The binder covers a mostly helical surface of a ClbS/DfsB family four-helix bundle protein from a Chloroflexota bacterium, along with adjoining strands and an acidic loop. Nothing here is measured: every structure and outcome comes from computational prediction.

Target sequence: MGSARGAEIADQIERANLELIQVVRGCSEEQWRTLCNDEGDNRTVAVIAHHVAHGHQQNQDWLDTALGGGEVKITLAEQDLLNAQQADTYHDVAREETIRLLEGNGARFTARVAALSDEELARTAFHTGAGRDFTVDQYAYLDYRHVTGHLATIRQALDLPAS

Starting minibinder, 86 residues: MEEELKREIDELIDYIEENMEDPEKAREAREILREIRRNGEGATMRRLLRKLVEVLDGSDEEVKQRIIGIFPDEDGGILSRLQKQE

Structure prediction before any mutation:
Amino acid sequence: MGSARGAEIADQIERANLELIQVVRGCSEEQWRTLCNDEGDNRTVAVIAHHVAHGHQQNQDWLDTALGGGEVKITLAEQDLLNAQQADTYHDVAREETIRLLEGNGARFTARVAALSDEELARTAFHTGAGRDFTVDQYAYLDYRHVTGHLATIRQALDLPAS
Amino acid sequence: MEEELKREIDELIDYIEENMEDPEKAREAREILREIRRNGEGATMRRLLRKLVEVLDGSDEEVKQRIIGIFPDEDGGILSRLQKQE
Repeated sequence: MGSARGAEIADQIERANLELIQVVRGCSEEQWRTLCNDEGDNRTVAVIAHHVAHGHQQNQDWLDTALGGGEVKITLAEQDLLNAQQADTYHDVAREETIRLLEGNGARFTARVAALSDEELARTAFHTGAGRDFTVDQYAYLDYRHVTGHLATIRQALDLPAS
Repeated sequence: MEEELKREIDELIDYIEENMEDPEKAREAREILREIRRNGEGATMRRLLRKLVEVLDGSDEEVKQRIIGIFPDEDGGILSRLQKQE
């Protein structure tokens, strides 16, 4: 069956993901192309929203690795390179494709988390980039931080009120 | 900001106060961490992390590793600079 902790985390992610989807749906084409970051970052709202959709899948891969007893092997430099390649590859990503990915990847991840037992949530795995162990529930919560952090960046770039 | 992250930031502030040798850098790092705790979201988080990395140039390896473990940087390699300083 699941656990109350997993259900809570899943609900938090689901709500944050829906807020991001609503912001994306509300974007004009100009807003969709707005640069989100300053200093050395050329990512648009489109690229960042799409990056969050990929993040759901990456975090699911990390979660599954941790549940299987492995280590999450990715350095900060490797993560930076992947993020830069993603931004370049998907600089023209369509809004509807991004929404579909946010919905699909988000639903899969939250369903996975909601089904985990307390015992599964307590398992640990080392993350080489962070240089520390995380519990499975902490790995799940990283997705929440990822969604809400980027959502805040997008709202700031579009001059929208905070949640 | 979630309570667990706030707690980790508070613990890091205490560690810096007790263990960093350069008192001016320690004070500046703690002030930046308090600002992250209050207002750290989105682009504001990235700006404050960049400032923090600058202050920590040449500092204790343990402080650098703790920061990397608290703030996974998915967005352009701000914290990877701490690893390269090694």

All substitutions are in the binder. Each design is compared with the parent sequence, the best so far, beginning with the starting minibinder.

What does I68G+D75S do? It is predicted to destabilize the complex severely, leaving no reliable pose. Binder Ile68 rests against target Leu76 and Ala130, while Asp75 pairs with target Arg43 and hydrogen-bonds to His150. Losing either the nonpolar side chain or the charge could be responsible.

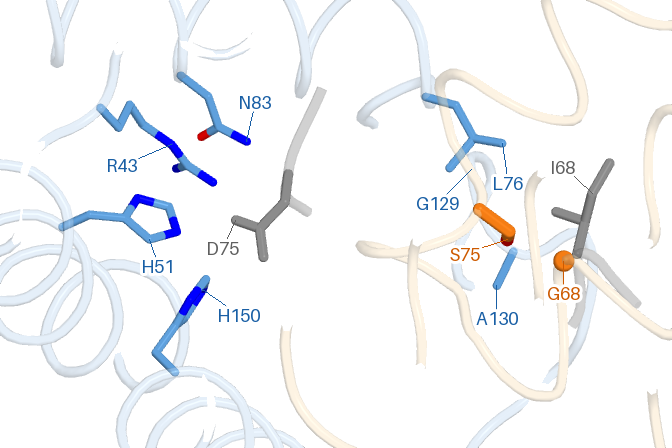
I68G+D75S overlaid on the parent pose near target Arg43, Leu76, Ala130 and His150, with old side chains gray, new ones orange and target residues blue. Here and below, any dashes link polar atoms that lie close in one sampled model; some don't hold up in repeat predictions, and the text doesn't count them.

How does L5A+R46I fare? It is far inferior by the score, with an uncertain placement. Binder Leu5 only grazes target Arg145, but Arg46 in helix 3 forms a salt bridge with target Asp41 that isoleucine cannot make.

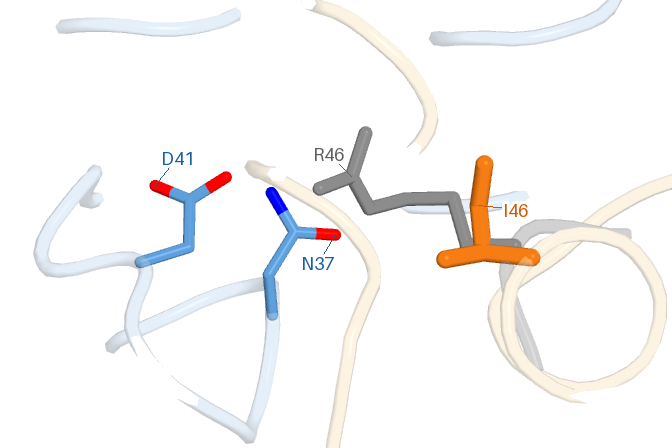
R46I overlaid on the parent pose near target Asn37 and Asp41.

What about G77E+L79A, in helix 5? The pair is predicted to be very damaging, and no dependable pose emerges. The binder's Gly77 backbone hydrogen-bonds to target Asp80, so glutamate may crowd or repel that carboxylate. Leu79 makes only marginal contact with target Leu76.

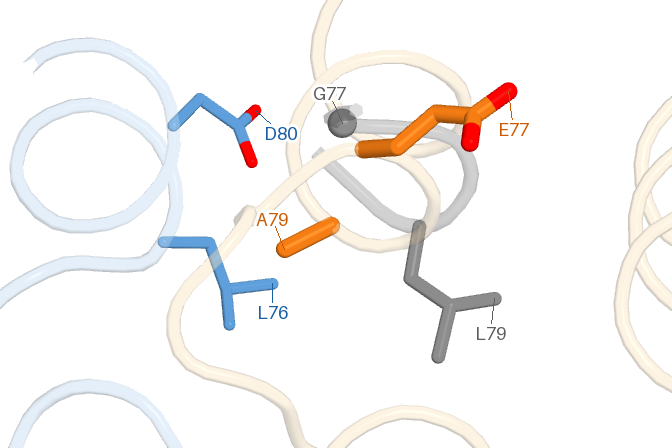
G77E+L79A overlaid on the parent pose near target Leu76 and Asp80.

Does R46F+I68L change the picture? It is predicted to destabilize the complex greatly, and the pose is unresolved. Phenylalanine cannot pair with target Asp41, while leucine changes the shape offered to target Leu76 and Ala130. The two effects cannot be separated.

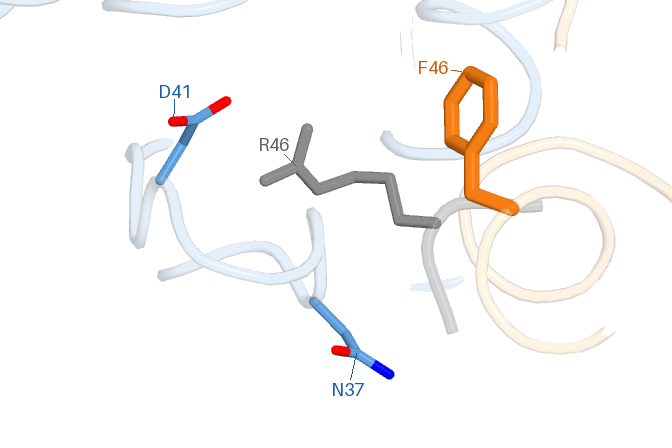
R46F beside target Asn37 and Asp41.

What follows from G42T+G77S? The design is much inferior by the score and cannot be placed with confidence. Binder Gly42 skims target Gly149, Ala152, Thr153 and Gln156, and Gly77 meets target Asp80. Either spot may lack room for a side chain.

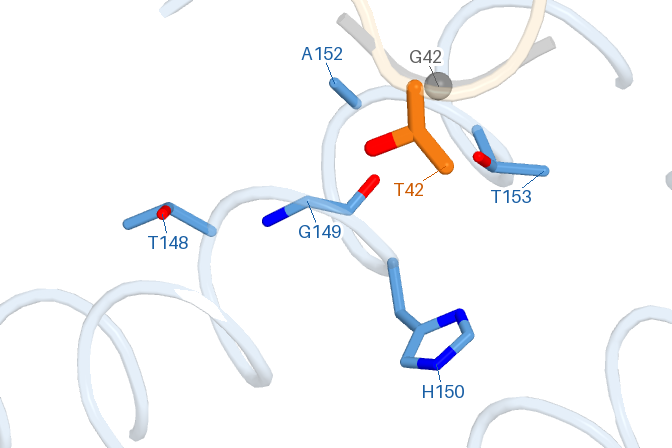
G42T overlaid on the parent pose near target Gly149, Ala152 and Thr153.

How does the complex respond to E2R+T44I? The change is predicted to be highly damaging, with no settled pose. Binder Glu2 hydrogen-bonds to target Tyr141 and pairs with Arg145, so reversing its charge plausibly causes repulsion. Thr44 merely brushes target Gln156.

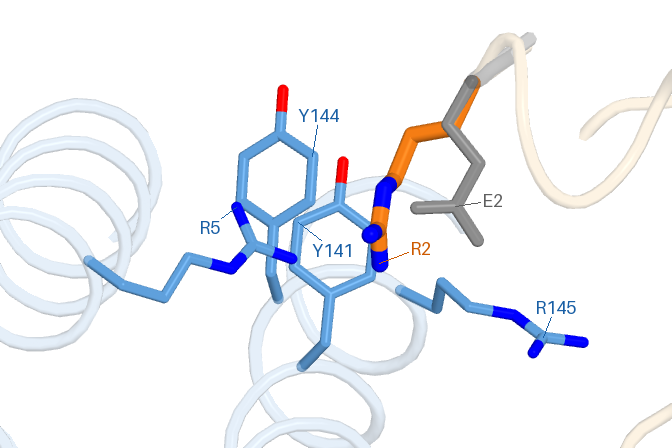
E2R overlaid on the parent pose near target Tyr141 and Arg145.

And E8Q+I68F? This is predicted to destabilize the complex sharply, leaving the placement in doubt. Glutamine lacks the charge for binder Glu8's salt bridge with target Arg132, and phenylalanine may fit poorly against target Leu76 and Ala130.

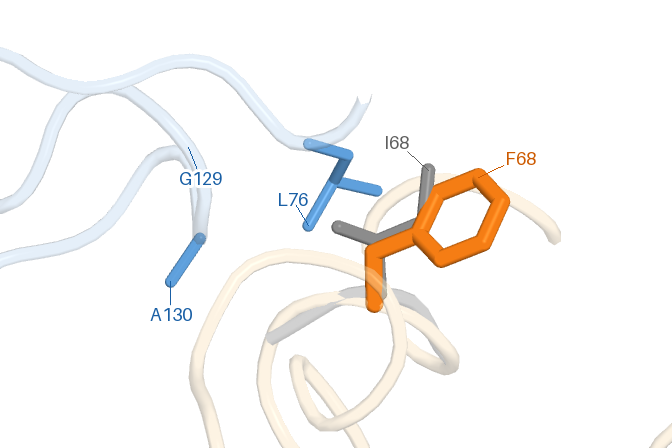
I68F overlaid on the parent pose near target Leu76, Gly129 and Ala130.

What is the effect of E8M+R50M? It is inferior by the score, though less drastically, and again lacks a trustworthy pose. The methionines remove charges that face opposite ones on the target: binder Glu8 pairs with Arg132, and binder Arg50 lies against Glu39.

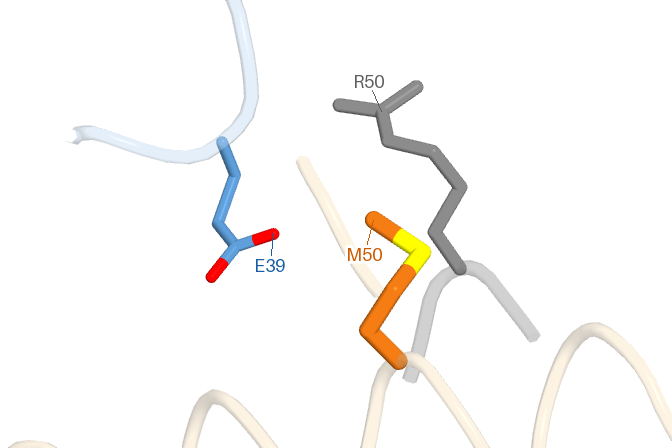
R50M beside target Glu39.

Where does L5A+I68Y land? It is far inferior by the score, and its pose is uncertain. Alanine shortens a side chain near target Arg145, while tyrosine brings a large ring toward target Leu76 and Ala130. All four replacements of binder Ile68 accompany large losses, suggesting that its shape matters, though none is tested alone.

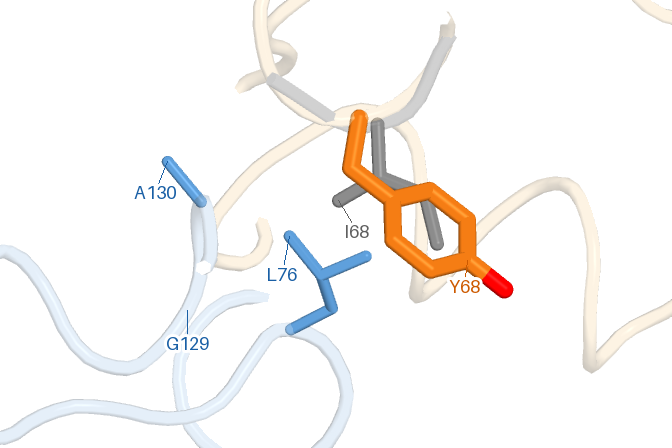
I68Y overlaid on the parent pose near target Leu76, Gly129 and Ala130.

What happens with E8P+S80K? The pair is predicted to be severely damaging, with no convincing placement. Proline cannot bridge to target Arg132 and may distort binder helix 1. Lysine replaces a serine that touches target Leu76 and hydrogen-bonds to Asp80.

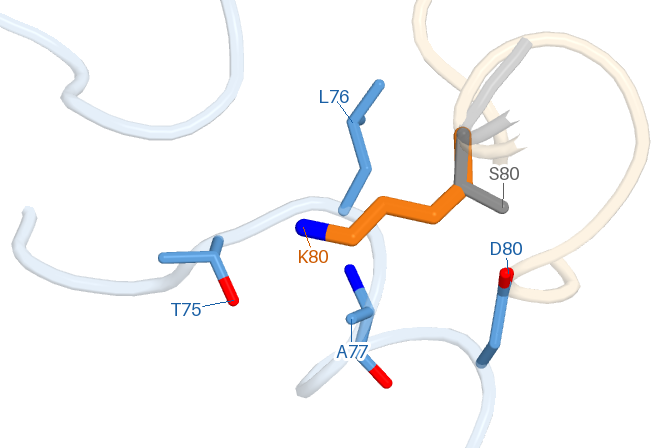
S80K overlaid on the parent pose near target Leu76, Ala77 and Asp80.

How does A43I+G76P compare? It is predicted to stabilize the complex greatly and becomes the parent sequence. Binder Ile43 keeps alanine's backbone hydrogen bond to target Gln156 and adds side-chain contact with Asp38, Thr153 and Gln156. Pro76 meets target Asp41, where glycine only grazed Asp80. Fuller packing and a stiffer start to helix 5 may both contribute.

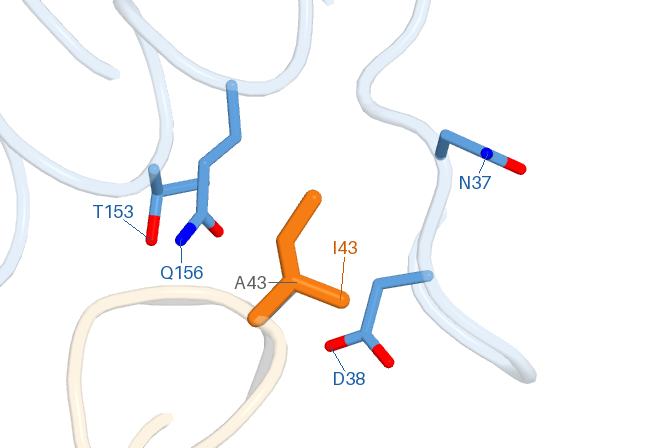
A43I among target Asn37, Asp38, Thr153 and Gln156.

What comes of E41N+R50E? It is predicted to destabilize the complex markedly, and the pose becomes unreliable. In this parent, binder Glu41 touches target Ala152 and hydrogen-bonds through its backbone to Gln156. Binder Arg50 pairs with target Asp38 and hydrogen-bonds to the backbone of Glu39, so a glutamate there could be repelled.

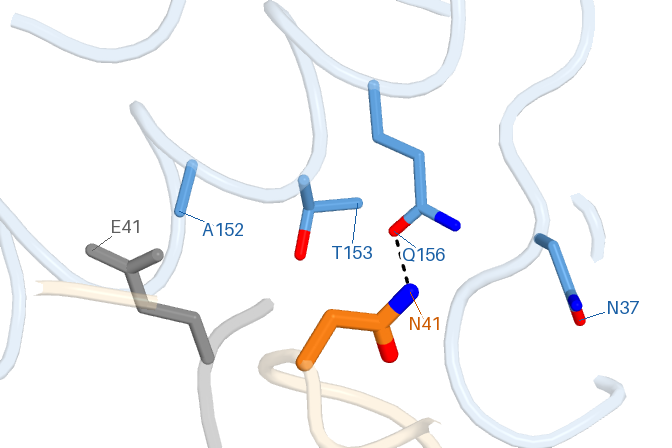
E41N near target Ala152, Thr153 and Gln156.

What does E2D+S80L bring? It is predicted to be advantageous, and both substitutions are carried forward. Binder Asp2 still touches target Tyr141 but loses the salt bridge to Arg145. Leu80 trades serine's hydrogen bond with target Asp80 for nonpolar contact spanning Leu76 and Ala77. Elsewhere, binder Pro72 reaches target Phe134, while the bridges to target Asp41 and Arg43 disappear. Added packing may outweigh the lost polar bonds.

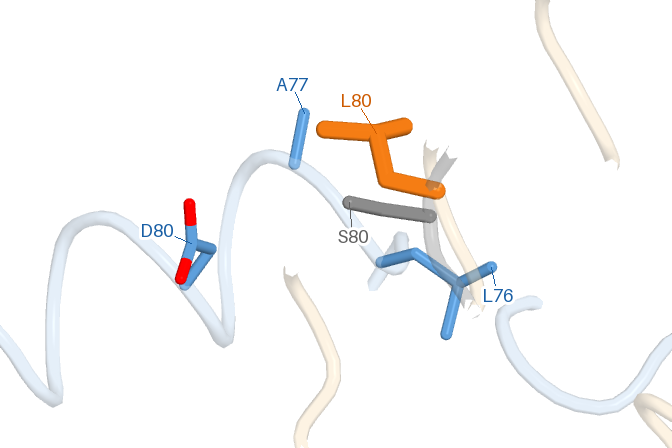
S80L beside target Leu76, Ala77 and Asp80.

What about I43A+R46Q, in helix 3? By the score it is far inferior. Binder Ala43 only skims target Thr153 and Gln156, losing isoleucine's packing and backbone hydrogen bond. Gln46 finds no steady partner, whereas arginine in this parent bonds to target Asp38 and Thr153. Binder positions 70, 72 and 73 also lose contacts, suggesting that helix 3 helps seat the rest.

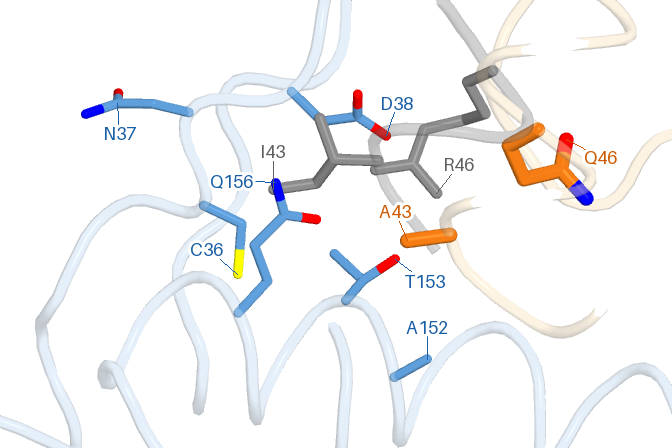
I43A+R46Q near target Asp38, Thr153 and Gln156.

How does R46K+P72F perform? It is superior by the score and becomes the new parent sequence. Binder Lys46 gives up arginine's bonds to target Asp38 and Thr153, but lies against Asp38 and pairs with Asp41, despite the like charge of nearby Arg43. Binder Pro72 touches just target Ala130 and Phe134, whereas Phe72 also reaches Trp62, His127 and Leu142. Filling this largely nonpolar patch probably helps, offsetting lost bonds to target Arg132 and Arg145, although neither substitution is isolated.

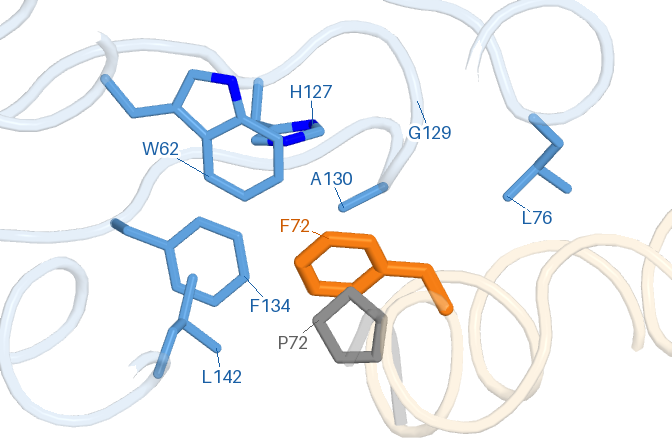
P72F among target Trp62, His127, Ala130, Phe134 and Leu142.

What does R50E+D73N do here? It is predicted to be tolerated, with about the same result, so the parent stays. Binder Glu50 sits near the like charge of target Glu39, while Asn73 turns a glancing contact into a hydrogen bond with the backbone of target Leu142. These may cancel. Arg50 also hardly engages the target in this parent, which may explain the contrast with E41N+R50E.

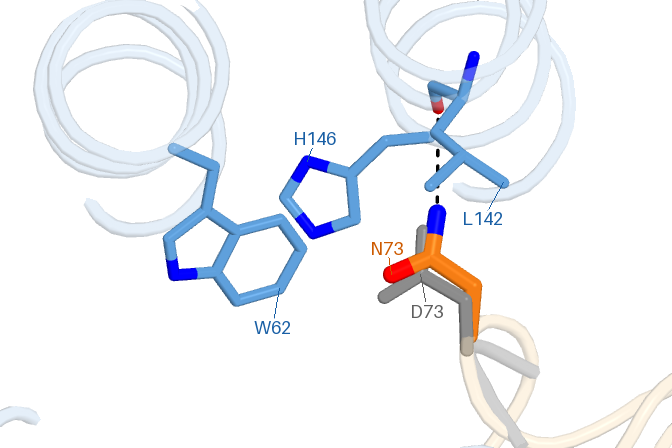
D73N near target Trp62, Leu142 and His146.

And what of E3D+E74Q? It is about level by the score and is not adopted. Binder position 3 has no steady target contact before or after. Gln74 loses glutamate's salt bridge with target Arg145, perhaps offset by new contacts from binder Arg50 to target Glu39 and from the binder's Gly69 backbone to target Arg132.

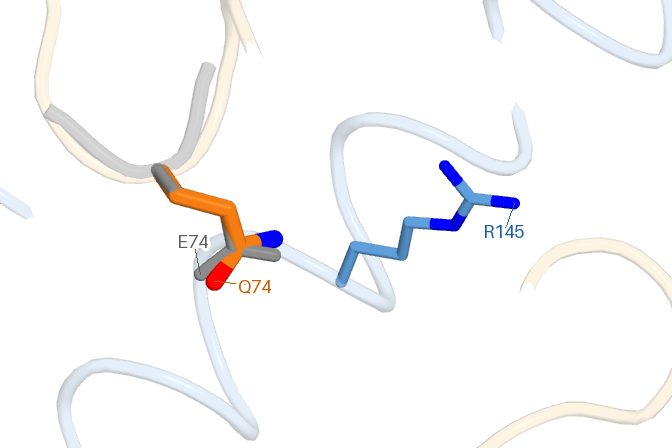
E74Q beside target Arg145.

The best design overall carries E2D+A43I+R46K+P72F+G76P+S80L. It is far superior to the start by the score, with a confidently predicted interface.

Final sequence: MDEELKREIDELIDYIEENMEDPEKAREAREILREIRRNGEGITMKRLLRKLVEVLDGSDEEVKQRIIGIFFDEDPGILLRLQKQE

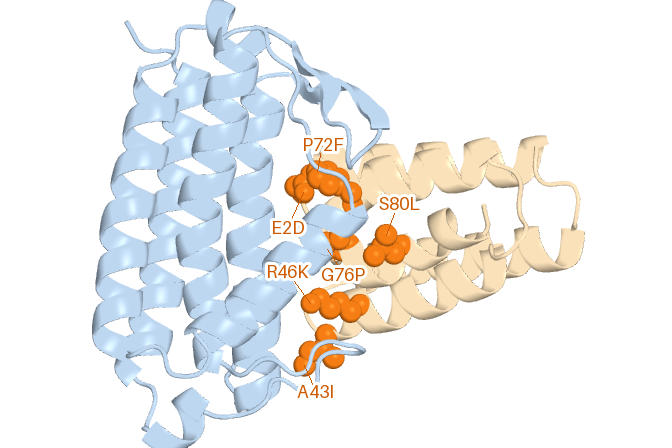
The final complex, with the target pale blue, the binder pale orange and side chains that differ from the start as orange spheres.

What does this target want from a binder? The substitutions come in pairs, so individual roles are inferred, but the predictions favor well-fitted nonpolar side chains: isoleucine at 43 against target Asp38, Thr153 and Gln156, phenylalanine at 72 among target Trp62, Phe134 and Leu142, and isoleucine at 68, proline at 76 and leucine at 80 around target Leu76. They also favor a positive charge at 46 facing the target's acidic loop, and glutamate at 8 opposite target Arg132. The charges at 50, 73 and 74 appear more negotiable once that packing is in place. The changes to avoid, on the same predictions, are shrinking 43, neutralizing 8 or 46, reshaping 68, adding side chains to the glycines at 42 and 77, and placing arginine at 2 beside target Arg145.